Engineer: A loop phenylalanine stands out at this site on a RelE/StbE family mRNA interferase toxin from Candidatus Taylorbacteria. Our binder is a nanobody, numbered sequentially along its chain.

Target: MIQKKAAKQQAIFSRNPFHPSLNSEEIAPKERAIWTFRVDRKYRIAFRFVDGRTVLLLTVGPHDWIYKLFR

Starting nanobody: EVQLVESGGGLVQAGGSLRLSCAASGSISRIIVRRWYRQAPGKQRELVASIYSDGSTYYVDSVKGRFTISRDNAENTLYLQMNSLKPEDTAVYYCWDLYDDERSWTYWGQGTQVTVSS

Predicted starting complex, target first:
């Protein structure tokens, strides 16, 4: 289930990381430059911008767990 | 396409000041965030300061109170005012933009050298 939802949201992301359905946001601490986008109500994918249209996908997990992981 | 060109780097004595500029040219899309990064020899590139589309700013602890990021949206120019410079601020400084754009999301400048002597 989560894999299908992640694939759908990744397809939207690959066109435009700032598509409204993604709710992309940068998380604290800001110096790490870590962003997340929404997979569903509970889960987000963490990523970092690299260059051009290239990003590095870091992990997927529940919202609170991701914020703790990168604190 | 967008080009970012930094200027204003140079050699300065500790305690001195420099003002860096980053001019953006080309097809400028909606800006999400603009940043300064720096890279000292043998080190990884690190974030220095950010300015977001709403005007809010962020600084890493090592530069708070000494550096000020600002922008001139009419000129598409980003600034970094660097005061009370220290030898550990020596690095190549890069500007970086993140756009809401389907063609390319991020752009880097070429860098400008800042050298702070003791």
């Amino acid at each position: 289930m989560i894999q299908k939802k992640a694939a759908k949201q990744q397809a939207i992301f690959s066109r435009n990381p700032f598509h409204p359905s993604l709710n992309s946001e940068e998380i604290a601490p800001k110096e790490r430059a870590i962003w997340t986008f929404r997979v569903d109500r509970k889960y987000r994918i963490a990523f970092r911008f690299v260059d051009g249209r290239t990003v590095l996908l870091l992990t997927v997990g529940p919202h609170d767990w991701i914020y703790k992981l990168f604190r | 396409e967008v080009q970012l060109v930094e200027s204003g780097g140079g050699l300065v004595q500790a305690g001195g000041s420099l003002r860096l500029s980053c001019a953006a040219s080309g097809s400028i899309s909606r800006i999400i965030v603009r940043r300064w990064y720096r890279q000292a020899p043998g080190k990884q590139r690190e974030l220095v300061a950010s300015i977001y589309s709403d005007g809010s700013t962020y600084y890493v602890d090592s530069v708070k109170g000494r550096f000020t990021i600002s922008r001139d949206n009419a000129e598409n120019t980003l600034y970094l005012q660097m005061n009370s410079l220290k030898p550990e601020d020596t690095a190549v400084y890069y500007c970086w933009d993140l756009y809401d754009d389907e063609r390319s999301w991020t752009y880097w400048g070429q860098g400008t050298q800042v050298t702070v002597s003791s």

Analyst: That residue is the target's Phe18. Every structure and binding outcome here is a computed estimate, and none is measured.

Engineer: The binder's CDR3 Trp105 rests against the target's Ser14, Pro17, Phe49, Arg53 and Val55, and pairs backbones with Gly52. How is binding affected by Trp105Gln?

Analyst: Negatively, the predictions say, and no reliable pose emerges. A small polar side chain probably cannot cover that largely nonpolar patch. We keep the starting design.

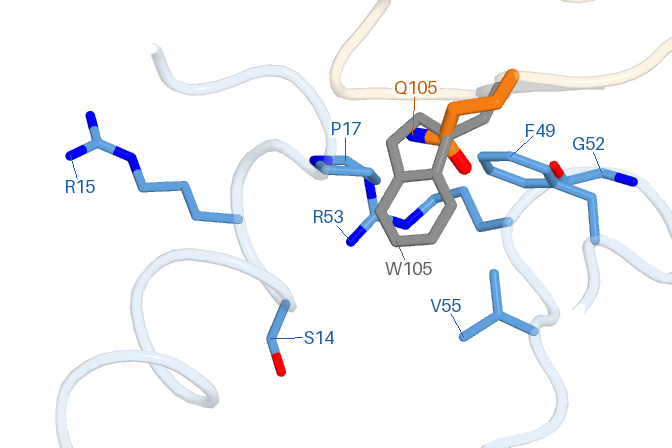
Trp105Gln near the target's Pro17, Phe49 and Val55, with the old side chain gray, the new one orange and target residues blue. Here and below, any dashes link polar atoms that lie close in one sampled model; some don't hold up in repeat predictions, and the text doesn't count them.

Engineer: In CDR1, Arg35 forms a salt bridge with the target's Glu26. CDR2's Tyr58 lies against Lys30 and Glu31, hydrogen-bonding to the latter, and CDR3's Ser104 grazes Gly52 and Arg53. Is the effect of Arg35Ile + Tyr58Asn + Ser104Glu positive, negative or null?

Analyst: Strongly negative for predicted affinity, with no dependable placement. Isoleucine cannot make the salt bridge, a plausible cost, but the substitutions can't be judged separately.

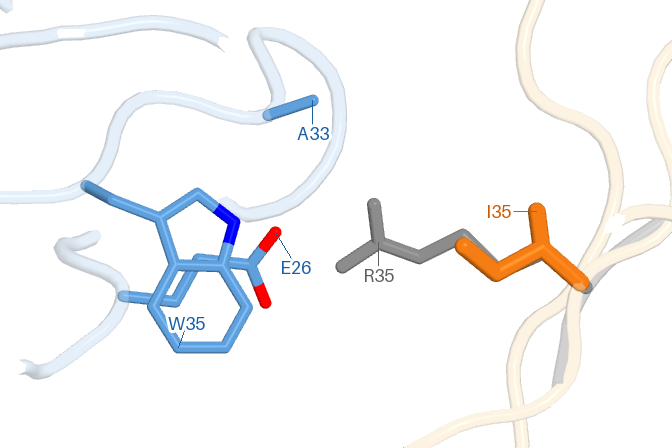
Arg35Ile, overlaid on the earlier pose, near the target's Glu26 and Trp35.

Engineer: CDR3's Thr106 touches the target's Phe49 and Asp51, and hydrogen-bonds to the Gly52 backbone through both main chain and side chain. Is Thr106Gly worth pursuing?

Analyst: No, it is predicted to bind worse, and its pose is uncertain. Glycine removes the side chain and may loosen the paired backbone.

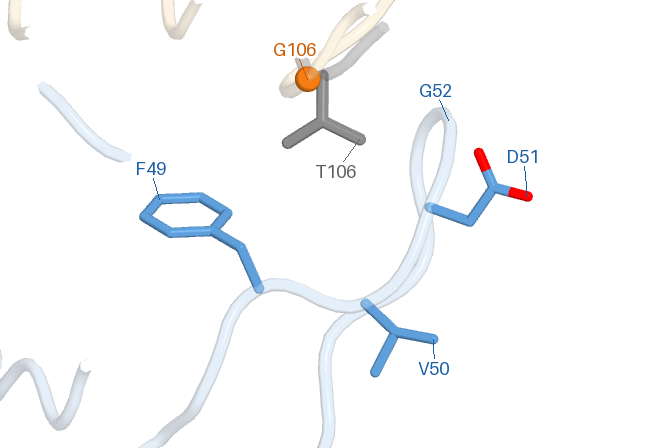
Thr106Gly beside the target's Phe49, Asp51 and Gly52.

Engineer: Also in CDR3, Leu98 nestles among the target's Phe18, Trp35 and Phe49, Tyr99 brushes Phe18, and Ser104 skims Gly52 and Arg53. Tighter or looser after Leu98His + Tyr99Trp + Ser104Gly?

Analyst: Much looser, as modelled, with no trustworthy pose. Polar histidine may suit that aromatic cluster poorly, though the other substitutions could contribute.

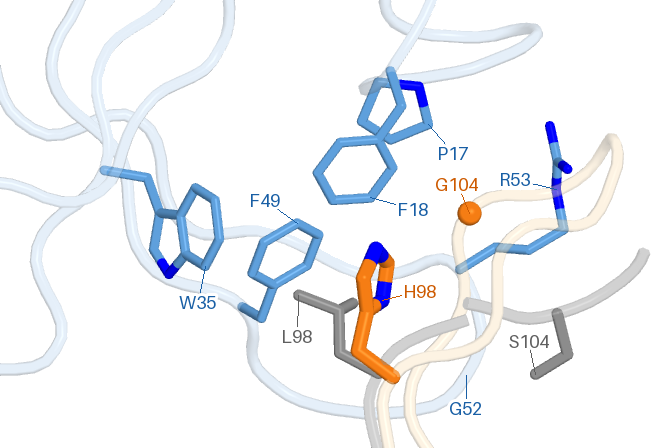
Leu98His and Ser104Gly, overlaid on the earlier pose, near the target's Phe18, Trp35, Phe49 and Gly52.

Engineer: CDR3's Arg103 only grazes the target's Arg53. How does Arg103Glu affect binding?

Analyst: It doesn't, really, in the prediction. Glutamate stays just as peripheral, which may be why reversing the charge gains nothing. Arg103 stays.

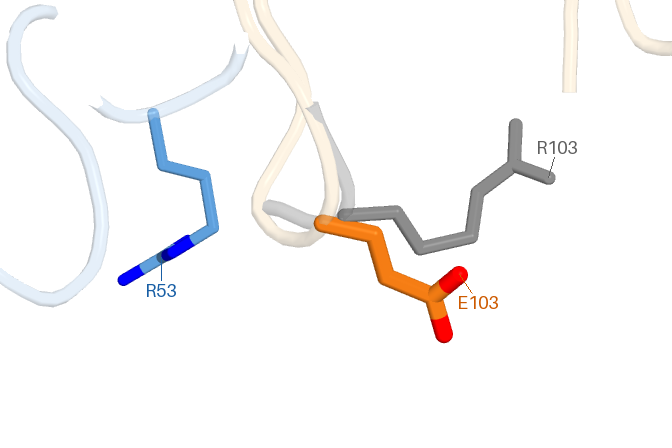
Arg103Glu near the target's Arg53.

Engineer: Back to the binder's Tyr58, against the target's Lys30 and Glu31. Is the effect of Tyr58His alone positive, negative or null?

Analyst: Essentially null for computed affinity. Histidine keeps both contacts and the Glu31 hydrogen bond, so a smaller polar ring seems sufficient. The starting design remains the current lead.

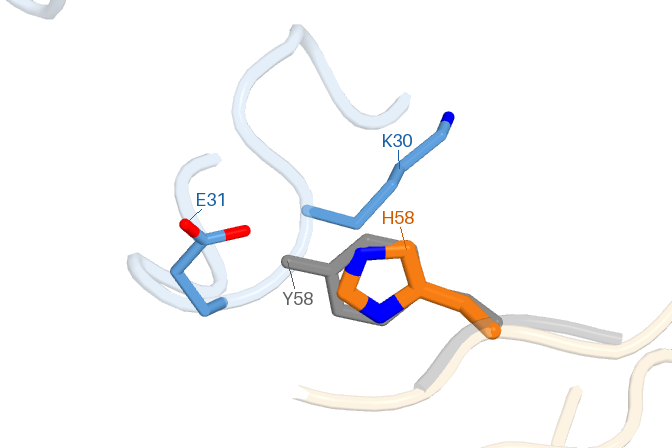
Tyr58His beside the target's Lys30 and Glu31.

Engineer: Is Ser104Thr worth pursuing, where the binder's serine hardly reaches the target's Gly52 and Arg53?

Analyst: Yes, it is expected to bind better. Threonine settles against Gly52, and the binder's Arg103 gains a backbone hydrogen bond to Arg53. The added methyl may fill a small gap and steady the loop. This candidate becomes the current lead.

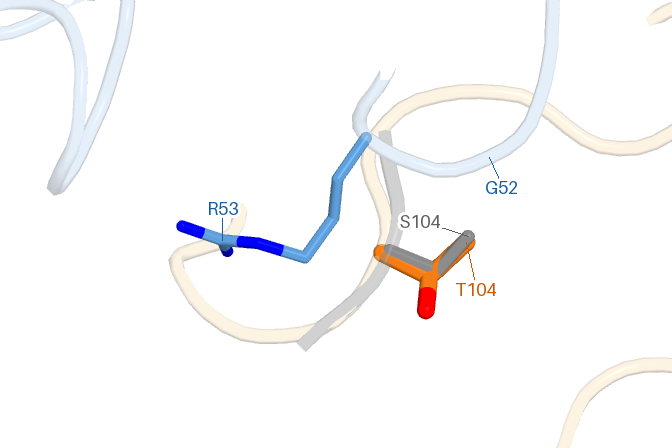
Ser104Thr beside the target's Gly52 and Arg53.

Engineer: Tyr58 meets the target's Lys30 and Glu31, CDR3's Asp101 skirts Arg15, Asn16 and Pro17, and Trp105 covers the patch from Ser14 to Val55. Tighter or looser after Tyr58Arg + Asp101Ser + Trp105Phe?

Analyst: Looser, by prediction. Arg58 loses Glu31 and only brushes Lys30, Ser101 stays marginal, and Phe105 keeps the patch except for Ser14. The binder's Tyr52 picks up Lys30 and its Trp96 picks up Phe49, apparently without compensating. No single substitution can be blamed.

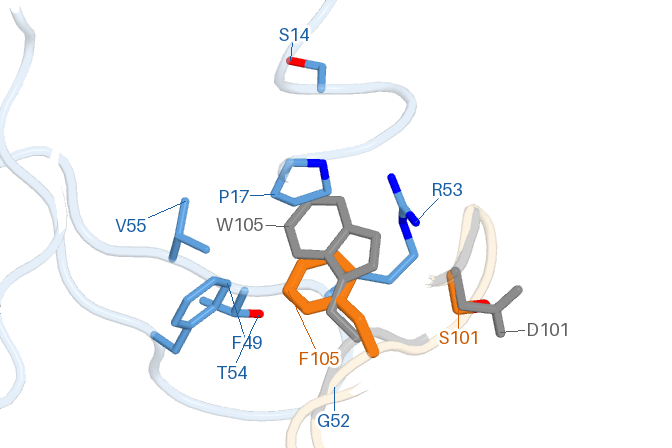
Trp105Phe and Asp101Ser near the target's Ser14, Pro17, Phe49 and Arg53.

Engineer: The binder's Arg35 pairs with the target's Glu26, and Thr104 touches Gly52. CDR3's Glu102 lies against Arg15 and Asn16, with a salt bridge to Arg15 and a backbone hydrogen bond to Arg53. How is binding affected by Arg35Leu + Glu102Gln + Thr104Leu?

Analyst: Very negatively, in the model, which finds no convincing pose. Giving up the charges behind both salt bridges is a likely cause, although leucine might also crowd Gly52.

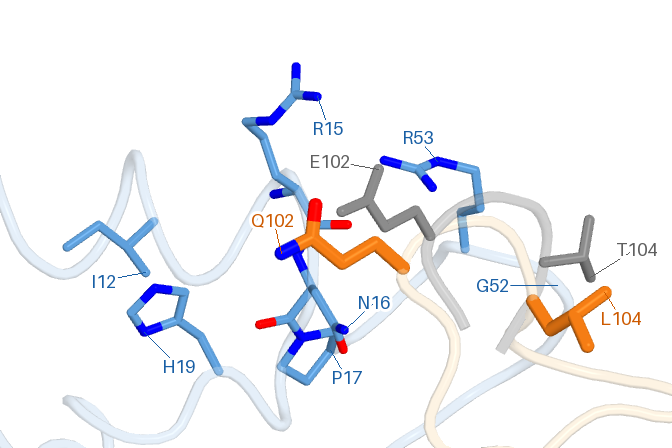
Glu102Gln and Thr104Leu, overlaid on the earlier pose, near the target's Arg15, Gly52 and Arg53.

Engineer: The binder's Asp101 has only glancing contact with the target's Arg15, Asn16 and Pro17. Is Asp101Asn positive, negative or null?

Analyst: Positive for predicted affinity. Asparagine merely brushes Arg15 and Asn16, and the binder's Trp105 loses its Phe49 contact, so the contacts don't explain the gain. This is now the current lead.

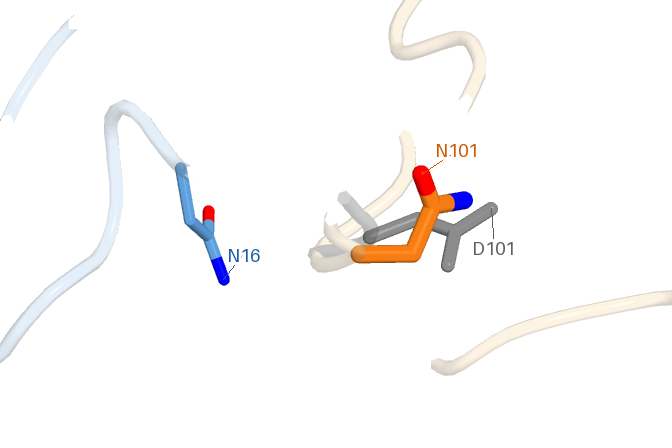
Asp101Asn near the target's Asn16.

Engineer: CDR2's Tyr52 hydrogen-bonds to the target's Glu26, Asn101 skims Arg15 and Asn16, and Glu102 holds Arg15 and Arg53. Is Tyr52Gln + Asn101Glu + Glu102Tyr worth pursuing?

Analyst: No, its modelled binding is far worse. Gln52 drops the Glu26 bond, Glu101 only grazes Asn16, and Tyr102 keeps the Arg53 backbone bond but loses the salt bridge. The binder's Leu47 and Val60 gain contacts with Lys30 and Glu31 respectively, but its Arg35 ends up near the like-charged Lys30. Lost polar pairings and repulsion probably share the cost.

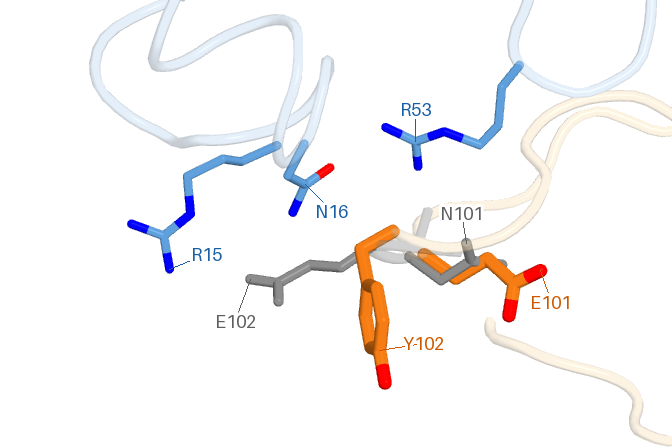
Glu102Tyr and Asn101Glu near the target's Arg15, Asn16 and Arg53.

Engineer: CDR1's Ile32 touches the target's Phe18. In CDR3, Trp96 grazes Phe49, while Asp100 hydrogen-bonds to Asn16 and leans on Phe18. Tighter or looser after Ile32Val + Trp96Tyr + Asp100Asn?

Analyst: Tighter, as computed. Val32 meets both Phe18 and the target's Trp35, Tyr96 remains marginal, and Asn100 keeps aspartate's contacts. The binder's Trp105 regains Phe49 and its Trp108 reaches Asp51, while Thr106 loses Phe49 and its side-chain bond to Gly52. A neutral amide may sit more easily beside Phe18, but the credit belongs to the set, which becomes the current lead.

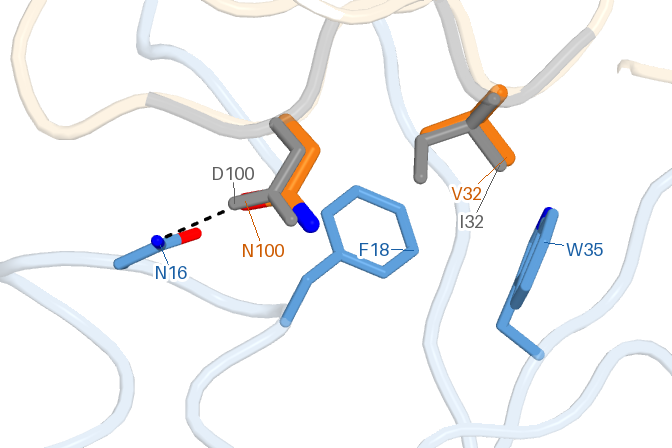
Asp100Asn and Ile32Val beside the target's Asn16, Phe18 and Trp35.

Engineer: The binder's Thr104 rests on the target's Gly52. How does Thr104Asn affect binding?

Analyst: Hardly at all, by prediction. Asparagine keeps that contact, suggesting that either compact side chain fills the gap. We retain threonine.

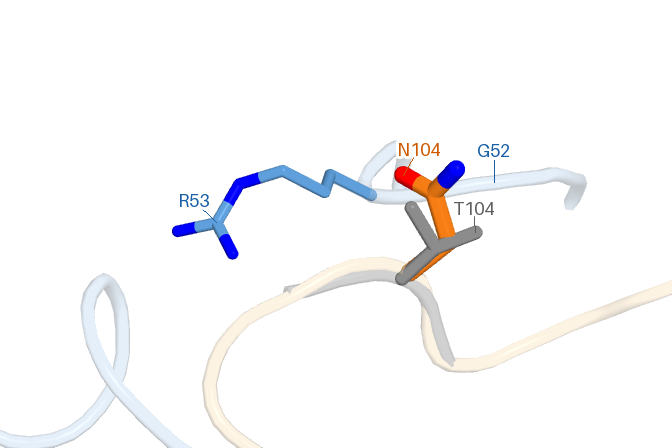
Thr104Asn beside the target's Gly52 and Arg53.

Engineer: The binder's Thr106 now touches the target's Val50 and Asp51 and pairs backbones with Gly52. Is Thr106Asn positive, negative or null?

Analyst: Negative for expected affinity. Asparagine keeps those interactions, adds contact with Phe49 and Gly52, and bonds its side chain to the Gly52 backbone, so the contacts don't account for the drop. Since glycine also fares worse, threonine's branching may help hold the backbone extended.

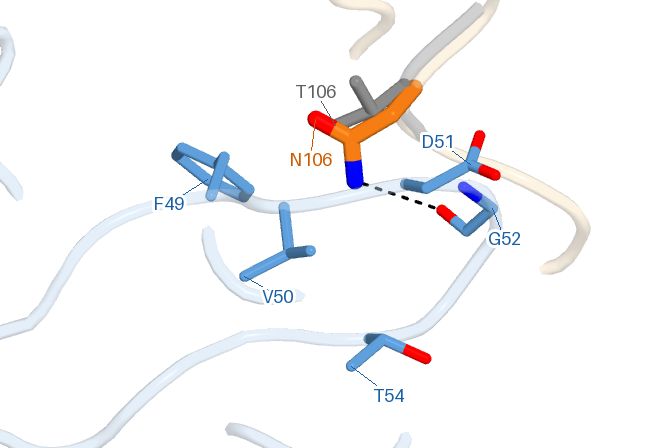
Thr106Asn beside the target's Phe49, Val50, Asp51 and Gly52.

Engineer: The binder's Asn100 hydrogen-bonds to the target's Asn16 and lies against Phe18. Is Asn100Tyr worth pursuing?

Analyst: No, it is predicted to bind much worse. The ring touches Phe18, but the Asn16 bond disappears. The position seems to need a short polar group.

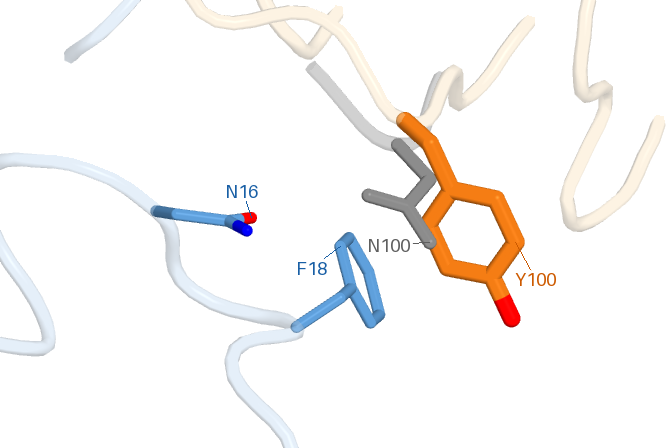
Asn100Tyr beside the target's Asn16 and Phe18.

Engineer: Starting from the same asparagine between Asn16 and Phe18, tighter or looser after Asn100Phe?

Analyst: Far looser, as modelled. Phenylalanine also keeps Phe18 and loses Asn16, which points to ring bulk or the missing bond rather than tyrosine's hydroxyl.

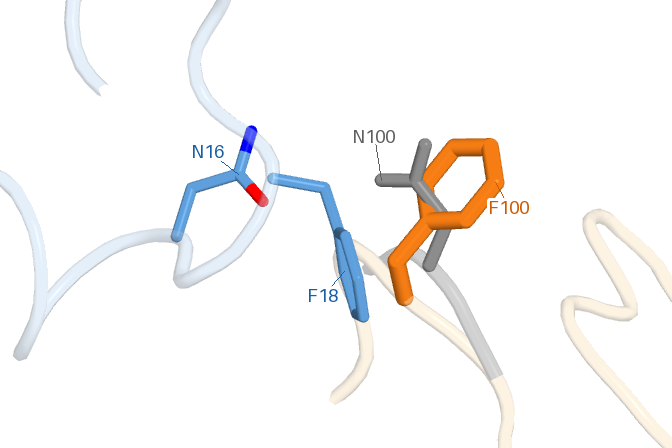
Asn100Phe beside the target's Asn16 and Phe18.

Engineer: Which design comes out best overall?

Analyst: The current lead, carrying Ile32Val + Trp96Tyr + Asp100Asn + Asp101Asn + Ser104Thr. It is predicted to bind far better than the start, with a confidently modelled interface.

Final nanobody: EVQLVESGGGLVQAGGSLRLSCAASGSISRIVVRRWYRQAPGKQRELVASIYSDGSTYYVDSVKGRFTISRDNAENTLYLQMNSLKPEDTAVYYCYDLYNNERTWTYWGQGTQVTVSS

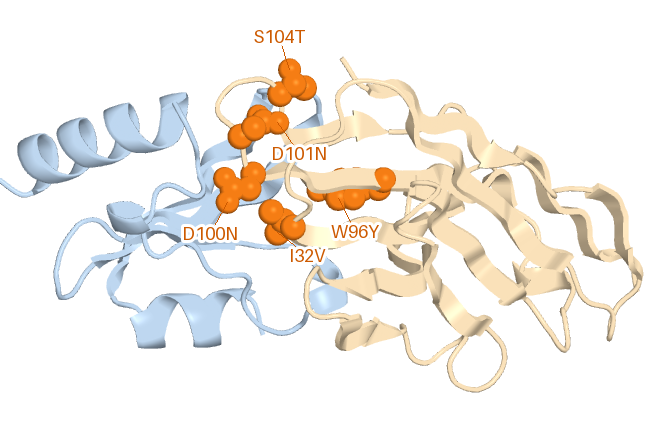
The final complex, with the target pale blue, the binder pale orange and side chains that differ from the start as orange spheres.

Engineer: What does this target want from a binder?

Analyst: The predictions favor a nonpolar center, with the binder's Val32 and Leu98 against the target's aromatic cluster around Phe18, and Trp105 across Pro17, Phe49 and Val55. Binder residues 105 and 106 pair backbones with Gly52, with threonine preferred at 106, and framework Trp108 bonds to the Val50 backbone.

Around that center, they favor matched polar partners: the binder's Arg35 and Tyr52 for Glu26, Glu102 for Arg15, tyrosine or histidine at 58 for Glu31, and a short hydrogen-bonding side chain at 100 for Asn16. Asparagine suits 101, threonine or asparagine suits 104, and 103 tolerates either charge.

They disfavor aromatic rings at 100, glutamine at 105, and glycine or asparagine at 106. Removing the salt bridges or making 98 polar also looks costly, though that evidence comes only from combined substitutions.